# A Nanobody Against a Response Regulator Domain

The surface this nanobody covers is a largely hydrophobic patch of helices, bordered by loops and acidic side chains, on a response regulatory domain-containing protein from an Acidobacteriota bacterium. All structures and binding effects here are computed estimates, not measurements.

Target: MPRVLIVDDQKFVRDALRDLLAAKEPYWELSEAANGHEAVDLVRRTTPEVVVLDIVMDGMGGVAAAYEIQAIAPETKIVFISTHYTVGEASIITHLVGTGAFVQKADTARLLIPTIKRLLEEAGQPA

Starting nanobody: EVQLVESGGGVVQPGGSLRLSCVASRIDFRFSMMAWYRQTPGNQRDWLATIYLPNKAAYADSVKGRFTVSRDNAKNTVYLQMNSLRPEDTALYYCRDFSRAYWGQGTLVTVSS

Modelled complex:
Amino acid sequence: MPRVLIVDDQKFVRDALRDLLAAKEPYWELSEAANGHEAVDLVRRTTPEVVVLDIVMDGMGGVAAAYEIQAIAPETKIVFISTHYTVGEASIITHLVGTGAFVQKADTARLLIPTIKRLLEEAGQPA
Amino acid sequence: EVQLVESGGGVVQPGGSLRLSCVASRIDFRFSMMAWYRQTPGNQRDWLATIYLPNKAAYADSVKGRFTVSRDNAKNTVYLQMNSLRPEDTALYYCRDFSRAYWGQGTLVTVSS
Repeated sequence: MPRVLIVDDQKFVRDALRDLLAAKEPYWELSEAANGHEAVDLVRRTTPEVVVLDIVMDGMGGVAAAYEIQAIAPETKIVFISTHYTVGEASIITHLVGTGAFVQKADTARLLIPTIKRLLEEAGQPA
Repeated sequence: EVQLVESGGGVVQPGGSLRLSCVASRIDFRFSMMAWYRQTPGNQRDWLATIYLPNKAAYADSVKGRFTVSRDNAKNTVYLQMNSLRPEDTALYYCRDFSRAYWGQGTLVTVSS
């Protein structure tokens, strides 16, 4: 049963993503964080299988949070979300971080769940 | 507010070299993903290089082998070493905090004989 952490500093985004995931994947265990520091703390305590992670956040941004998450939970998969980057720029981010995937926030209803399932399958976990 | 200040631009002959600097303030620079772009009049900004960690950098095909991005976290500074410069490298060069989408003001590089 996958555990998925949703990280975004905007409450309406977290609410929308939680509702989407809970409606389509009711057996996934969902948690939320409003910033990078809170996200790292939750990963340390709970070691989720997947973190859905906003890149542009006040304080600790998503790329810095991803660095810390990879250090403490190297098996945790990361799906970055944002409205700020082209597909080419998103590709640079995931390449340099060395893991994870990217989904535009506008595409989350269509692409987020399939992307999470693909990452879980690559890790040898049933989606 | 976050401020990025580029410097090191100037006039150089073809085949020459320049080193651009970008000093960041009021950001956690250690894990910022920093990038260089350039822009010619009437065109969109073109990505050139991005550095995440000292040993993790990516380059556009047009500048691979000629440009090197590096960083000094103690000085909150990212560099672009530009070698074998060509007239088509003439542009306004911008620094960007890629992970937070902030931009600098630009520094002009002119390559002419």

Numbering is sequential along each chain, not an antibody scheme. Each step changes the binder's best design so far, called the template.

## Step 1: Thr50→Gln + Tyr52→Phe + Leu53→Arg

In CDR2, Thr50 touches target Ile92 and Leu96, and Leu53 touches Tyr67. Tyr52 lies against target Val63, Tyr67, Leu96 and Val97, hydrogen-bonding to Val63's backbone.

The variant should bind far less avidly than the template, and has no reliable pose. Losing the tyrosine hydroxyl may matter, as may crowding hydrophobic surface with long polar side chains.

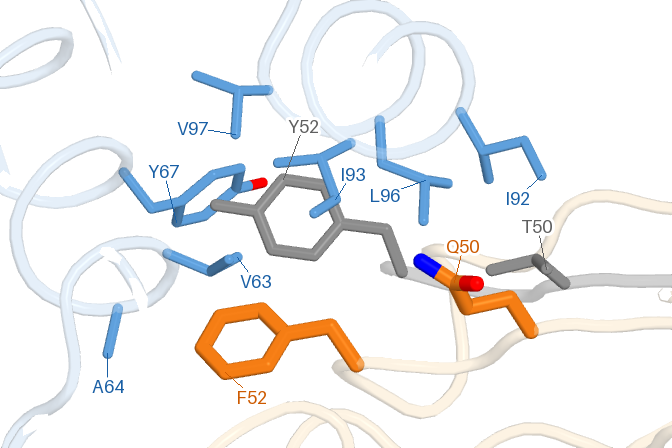
Tyr52→Phe and Thr50→Gln near target Val63, Ile92 and Leu96, with old side chains gray, new ones orange and target residues blue. Here and below, any dashes link polar atoms that lie close in one sampled model; the text goes by what most predictions agree on, which may be fewer bonds.

## Step 2: Tyr52→Trp + Ala58→Tyr + Arg96→Trp

Besides Tyr52, this changes Ala58, which touches target Leu96, and CDR3's Arg96, which forms a salt bridge with target Glu89.

The predicted verdict is much worse, with no dependable placement. Tryptophan cannot supply arginine's charge, and three bulky rings may overfill the interface.

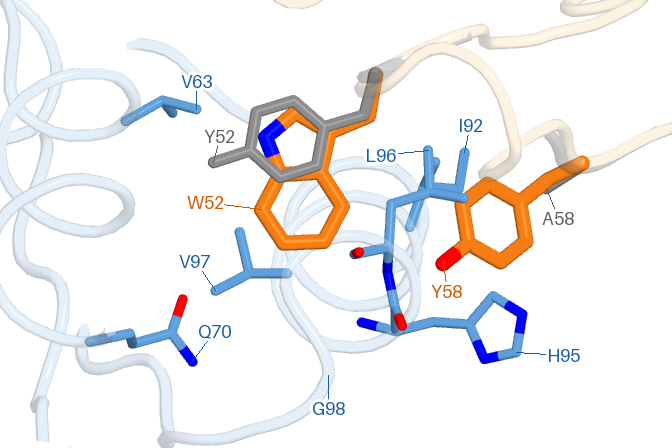
Tyr52→Trp and Ala58→Tyr, laid onto the template's pose, near target Val63, His95 and Leu96.

## Step 3: Tyr52→Pro + Phe98→Ile

Tyr52 changes together with CDR3's Phe98, which rests on target Glu89, Ile92 and Ile93 while its backbone hydrogen-bonds to Tyr85.

Predicted affinity falls sharply, and the pose is uncertain. Two aromatic contacts are removed at once, and proline may also distort CDR2.

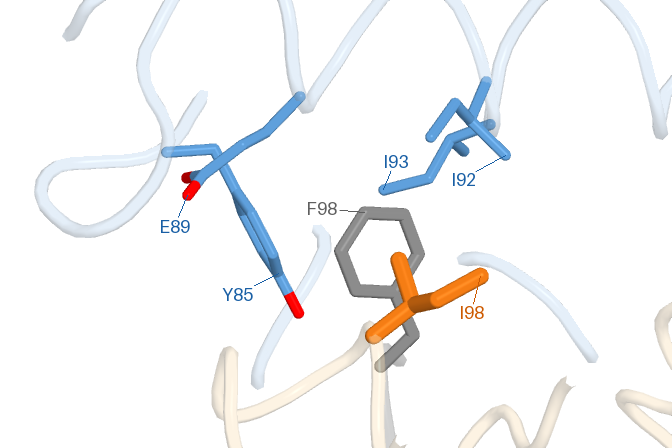
Phe98→Ile beside target Tyr85, Glu89, Ile92 and Ile93.

## Step 4: Tyr52→Leu + Ala58→Arg + Ser99→Met

Tyr52 and Ala58 both touch target Leu96. Ser99 contacts target Val63 and makes a backbone hydrogen bond to Tyr85.

This is a large predicted loss, without a trustworthy pose. Leucine cannot replace the hydroxyl's bond, and the two longer side chains may not fit.

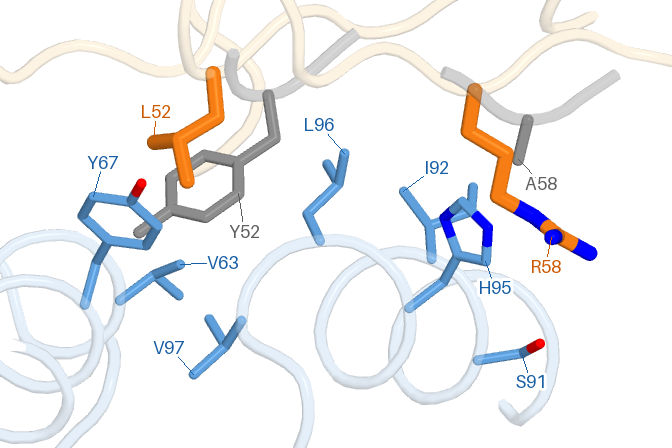
Tyr52→Leu and Ala58→Arg near target Val63, Ile92 and Leu96.

## Step 5: Phe31→Pro + Phe98→Trp

CDR1's Phe31 sits against target Ala64 and Tyr67; Phe98 covers target Glu89, Ile92 and Ile93.

The variant should bind about as avidly as the template, which is retained. Pro31 keeps both contacts, and Trp98 adds packing on target Tyr85. Binder Ala101 reaches Val56, while Thr50 leaves Ile92. Both changed sites seem to accept other rings.

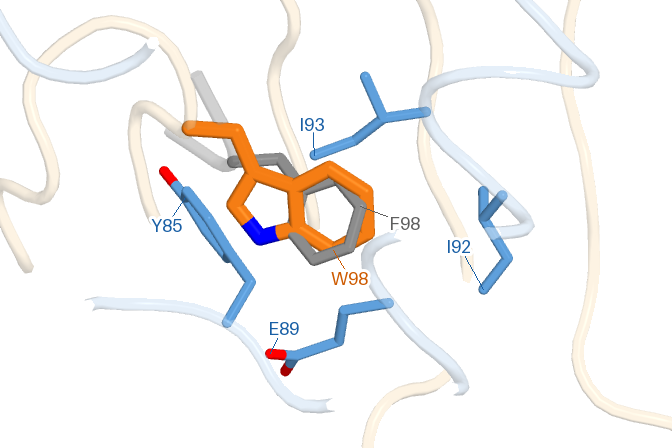
Phe98→Trp beside target Tyr85, Glu89, Ile92 and Ile93.

## Step 6: Tyr52→Met + Arg96→Pro

These binder residues bond to target Val63's backbone and Glu89's carboxylate, respectively.

The prediction is far worse, and no convincing complex emerges. Neither replacement can donate a hydrogen bond, so two polar anchors probably disappear together.

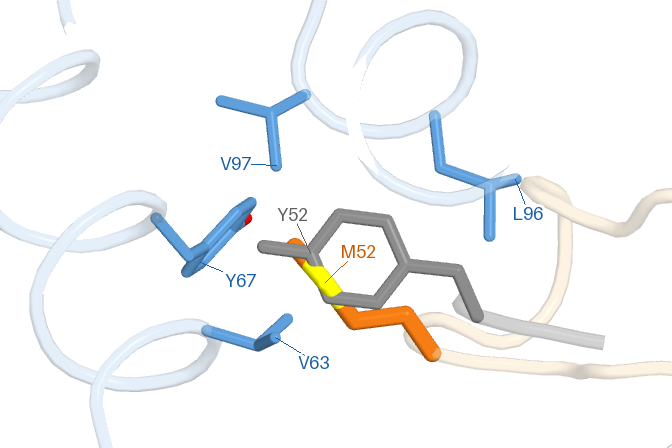
Tyr52→Met among target Val63, Tyr67, Leu96 and Val97.

## Step 7: Phe31→Tyr + Tyr52→His + Ala57→Thr

Phe31 and Tyr52 share target Tyr67, while Ala57 only grazes Leu96.

Predicted affinity goes down. Tyr31 hydrogen-bonds to target Glu68, binder Arg100 gains a salt bridge to Asp58, and Thr57 stays peripheral. However, Tyr31 and Leu53 miss Tyr67, the only contact His52 keeps. Histidine's loss of both packing and a backbone bond may outweigh the gains.

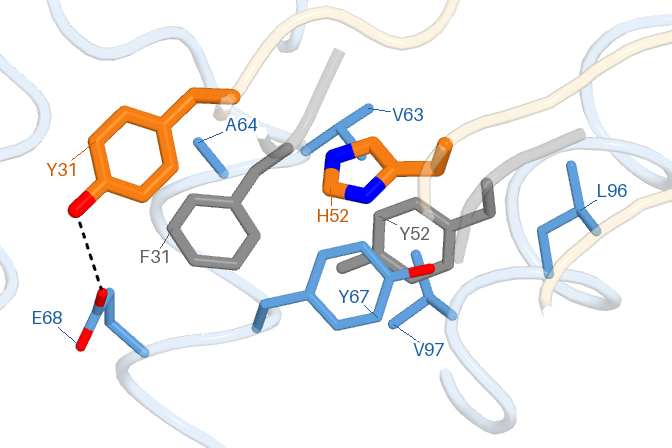
Tyr52→His and Phe31→Tyr near target Val63, Tyr67 and Glu68.

## Step 8: Phe31→Tyr + Arg100→Thr

Phe31 contacts target Ala64 and Tyr67, and CDR3's Arg100 hydrogen-bonds to the backbone of target Met57 and Gly59.

The pair is a predicted gain and becomes the template. Tyr31 keeps both contacts, Thr100 merely brushes target Val56, and binder Tyr52 gains a bond to Tyr67's backbone. Phe98 loses Glu89 and Ile92. These contacts do not readily explain the improvement.

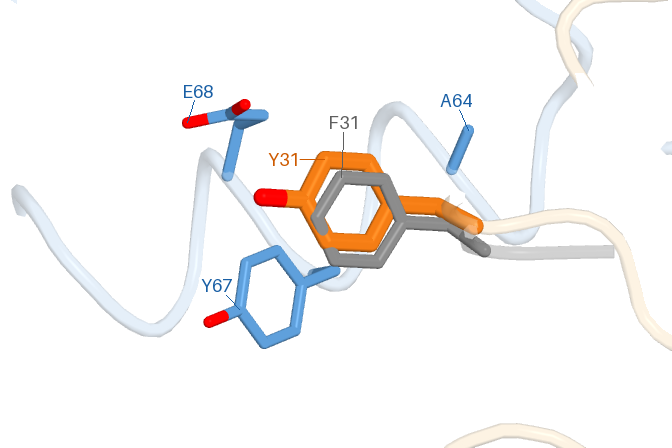
Phe31→Tyr beside target Ala64, Tyr67 and Glu68.

## Step 9: Leu53→Phe + Ala58→Leu

Leu53 leans on target Tyr67, and Ala58 reaches only Leu96.

The variant should bind more avidly and is carried forward. Phe53 keeps Tyr67, while Leu58 spans target Ile92, His95 and Leu96. Binder Tyr31 now touches Glu68, and Lys56 bonds to Leu96's backbone. Leucine plausibly buries helix surface that alanine left exposed, though Phe53 may contribute.

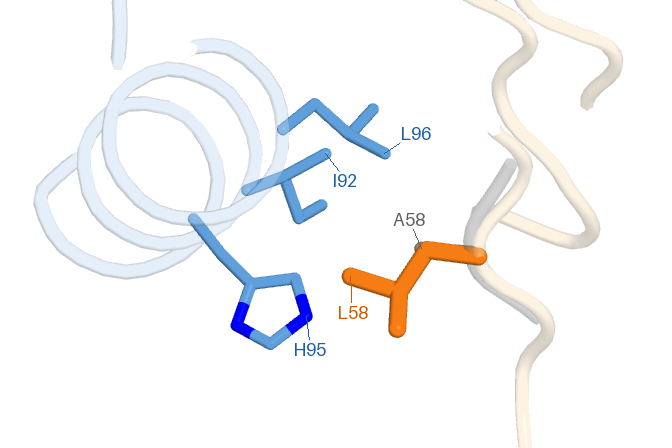
Ala58→Leu against target Ile92, His95 and Leu96.

## Step 10: Met33→Leu + Ile51→Thr

CDR1's Met33 contacts target Val63, Ile93 and Leu96; Ile51 has no consistent target contact.

The computed result is much worse, with no credible pose. Position 51 usually faces a nanobody's core, so threonine might unsettle CDR2; alternatively, branched Leu33 may fit poorly beside Tyr52.

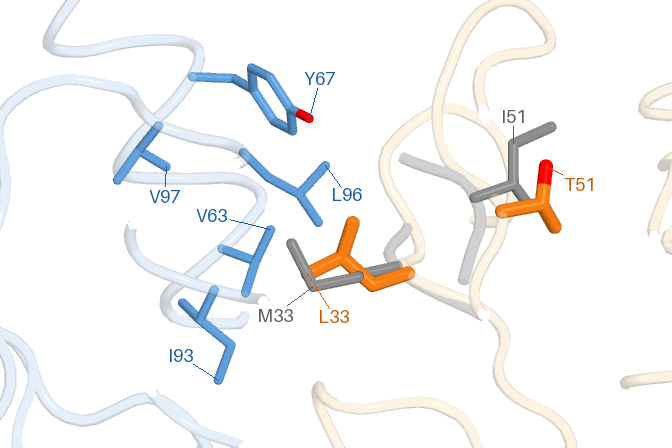
Met33→Leu and Ile51→Thr, with target Val63, Ile93 and Leu96.

## Step 11: Tyr52→Asn + Ala101→Asn

Tyr52 now contacts target Val63, Leu96 and Val97, and CDR3's Ala101 touches His84.

Predicted affinity stays about the same, so the template stands. Asn52 hydrogen-bonds to target Tyr67 and Leu96's backbone, and Asn101 to His84. Binder Lys56 shifts its backbone bond from Leu96 to His95, Arg96 bonds to His84's backbone, and Phe53 leaves Tyr67. New hydrogen bonds apparently offset lost packing.

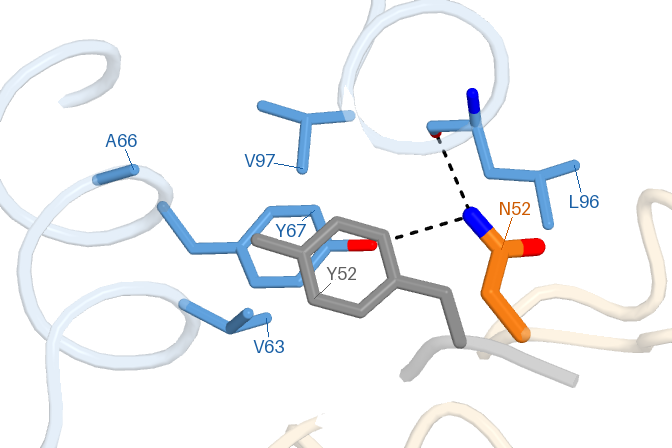
Tyr52→Asn near target Val63, Tyr67 and Leu96.

## Step 12: Tyr52→Asn + Ala57→Ile + Ala101→Asn

The same two changes are joined by one at Ala57, on the fringe of target Leu96.

The set is predicted to be roughly binding-neutral and is not kept. Asn52 bonds as before, and Asn101 packs against target His84 and Tyr85. Ile57 scarcely reaches Leu96, probably explaining why it adds little.

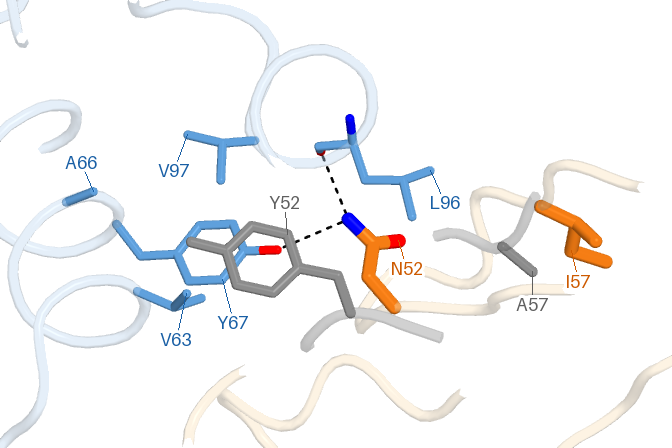
Tyr52→Asn and Ala57→Ile, with target Tyr67 and Leu96.

## Step 13: Tyr31→Arg + Thr50→Ile

Tyr31 covers target Ala64, Tyr67 and Glu68; Thr50 meets Ile92 and Leu96.

The variant should bind far less avidly, and its placement is unreliable. Arginine may pack less well than a ring despite the nearby glutamate, or position 50 may lack room for a larger residue.

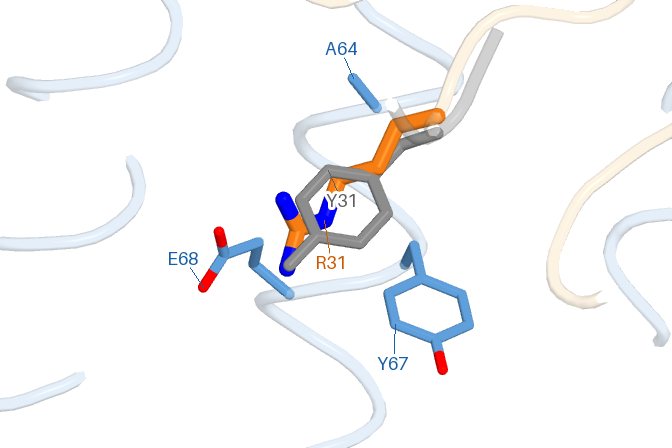
Tyr31→Arg, laid onto the template's pose, beside target Ala64, Tyr67 and Glu68.

## Step 14: Phe53→Leu + Ala101→Asp

Phe53 rests on target Tyr67, and Ala101 on His84.

The modelled outcome is far worse. Both contacts persist and Asp101 hydrogen-bonds to His84, although binder Tyr31 loses Glu68. The contacts hardly explain so large a drop. Since earlier templates carried Leu53, a negative charge against this partly acidic surface is one suspect.

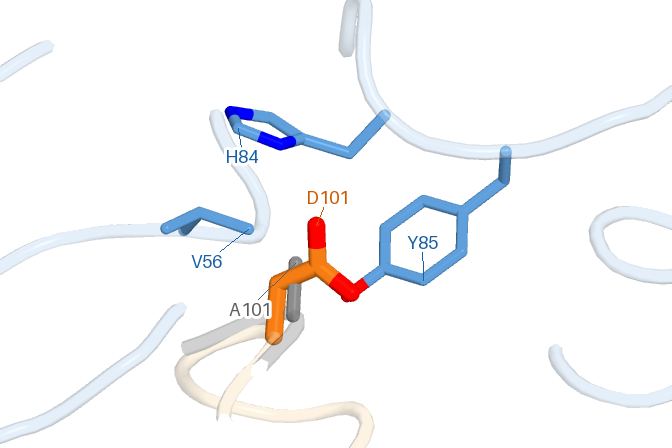
Ala101→Asp near target Val56, His84 and Tyr85.

## Step 15: Met33→Leu + Tyr52→Asn + Ala101→Asn

Met33 and Tyr52 both press on target Val63 and Leu96, while Ala101 touches His84.

Predicted affinity goes up, and this becomes the template. Leu33 contacts target Val63 and Ile93, Asn52 bonds to Leu96's backbone, and Asn101 bonds to His84 while packing on it and Tyr85. Only Leu33 distinguishes this variant from step 11, so it earns the credit in this background. Given step 10, it may need the smaller Asn52 nearby or an intact Ile51.

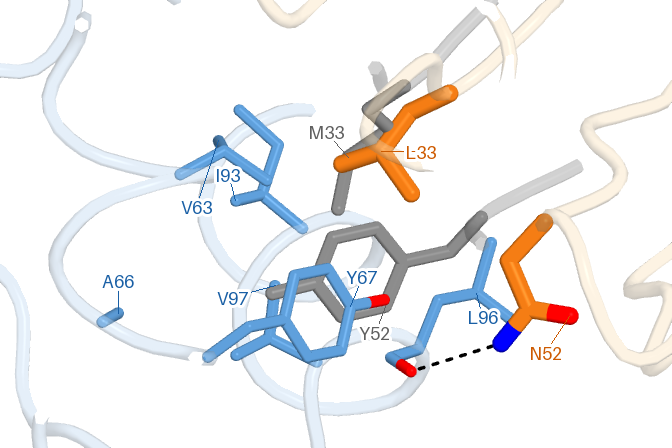
Met33→Leu and Tyr52→Asn near target Val63, Ile93 and Leu96.

## Step 16: Tyr31→His + Asn101→Phe

Tyr31 packs on target Ala64 and Tyr67 and hydrogen-bonds to Glu68; Asn101 engages His84 and Tyr85.

The pair is a large predicted loss. His31 preserves its predecessor's contacts, but Phe101 trades both partners for target Val56. Binder Arg96, Phe98 and Ser99 each lose a contact too, suggesting that the ring displaces CDR3.

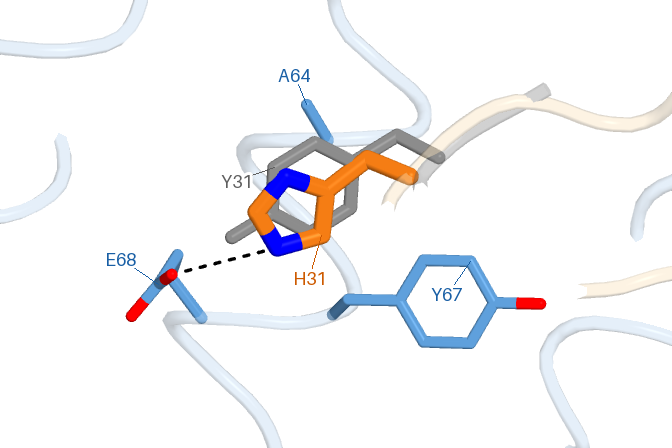
Tyr31→His beside target Ala64, Tyr67 and Glu68.

## What the target wants

The best design comes from step 15. It carries Phe31→Tyr + Met33→Leu + Tyr52→Asn + Leu53→Phe + Ala58→Leu + Arg100→Thr + Ala101→Asn, has a confidently modelled interface, and is predicted to bind far better than the start.

Final nanobody: EVQLVESGGGVVQPGGSLRLSCVASRIDFRYSLMAWYRQTPGNQRDWLATINFPNKALYADSVKGRFTVSRDNAKNTVYLQMNSLRPEDTALYYCRDFSTNYWGQGTLVTVSS

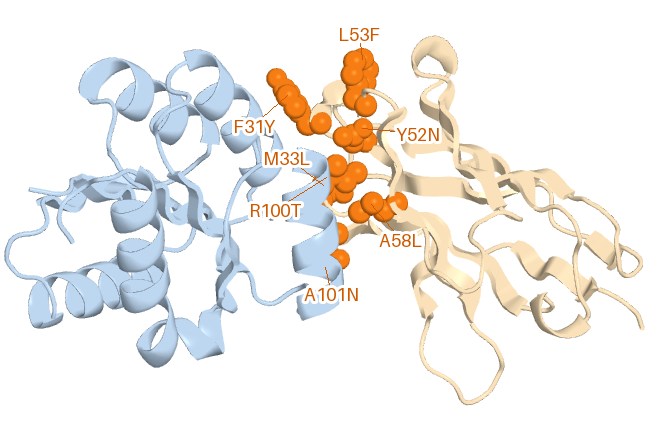
The final complex, with the target pale blue, the binder pale orange and changed side chains as orange spheres.

The predictions favor hydrophobic cover for target Val63, Ile92, Ile93 and Leu96, supplied by binder Leu33, Trp47, Leu58 and an aromatic residue at 98, alongside the compact Thr50. They also favor a ring at binder position 31, with tyrosine able to pack on target Tyr67 and bond to Glu68.

Polar partners complete the interface: binder Tyr37 and Arg96 for target Glu89, Lys56 for His95, and a small, neutral Asn101 for His84. Position 52 appears to need a side chain that bonds to the target's backbone, as tyrosine and asparagine do.

The predictions discourage nonpolar residues or tryptophan at binder position 52, aspartate or phenylalanine at 101, and replacing Thr50, Ile51 or Arg96. These cautions are tentative, because each such change came with others.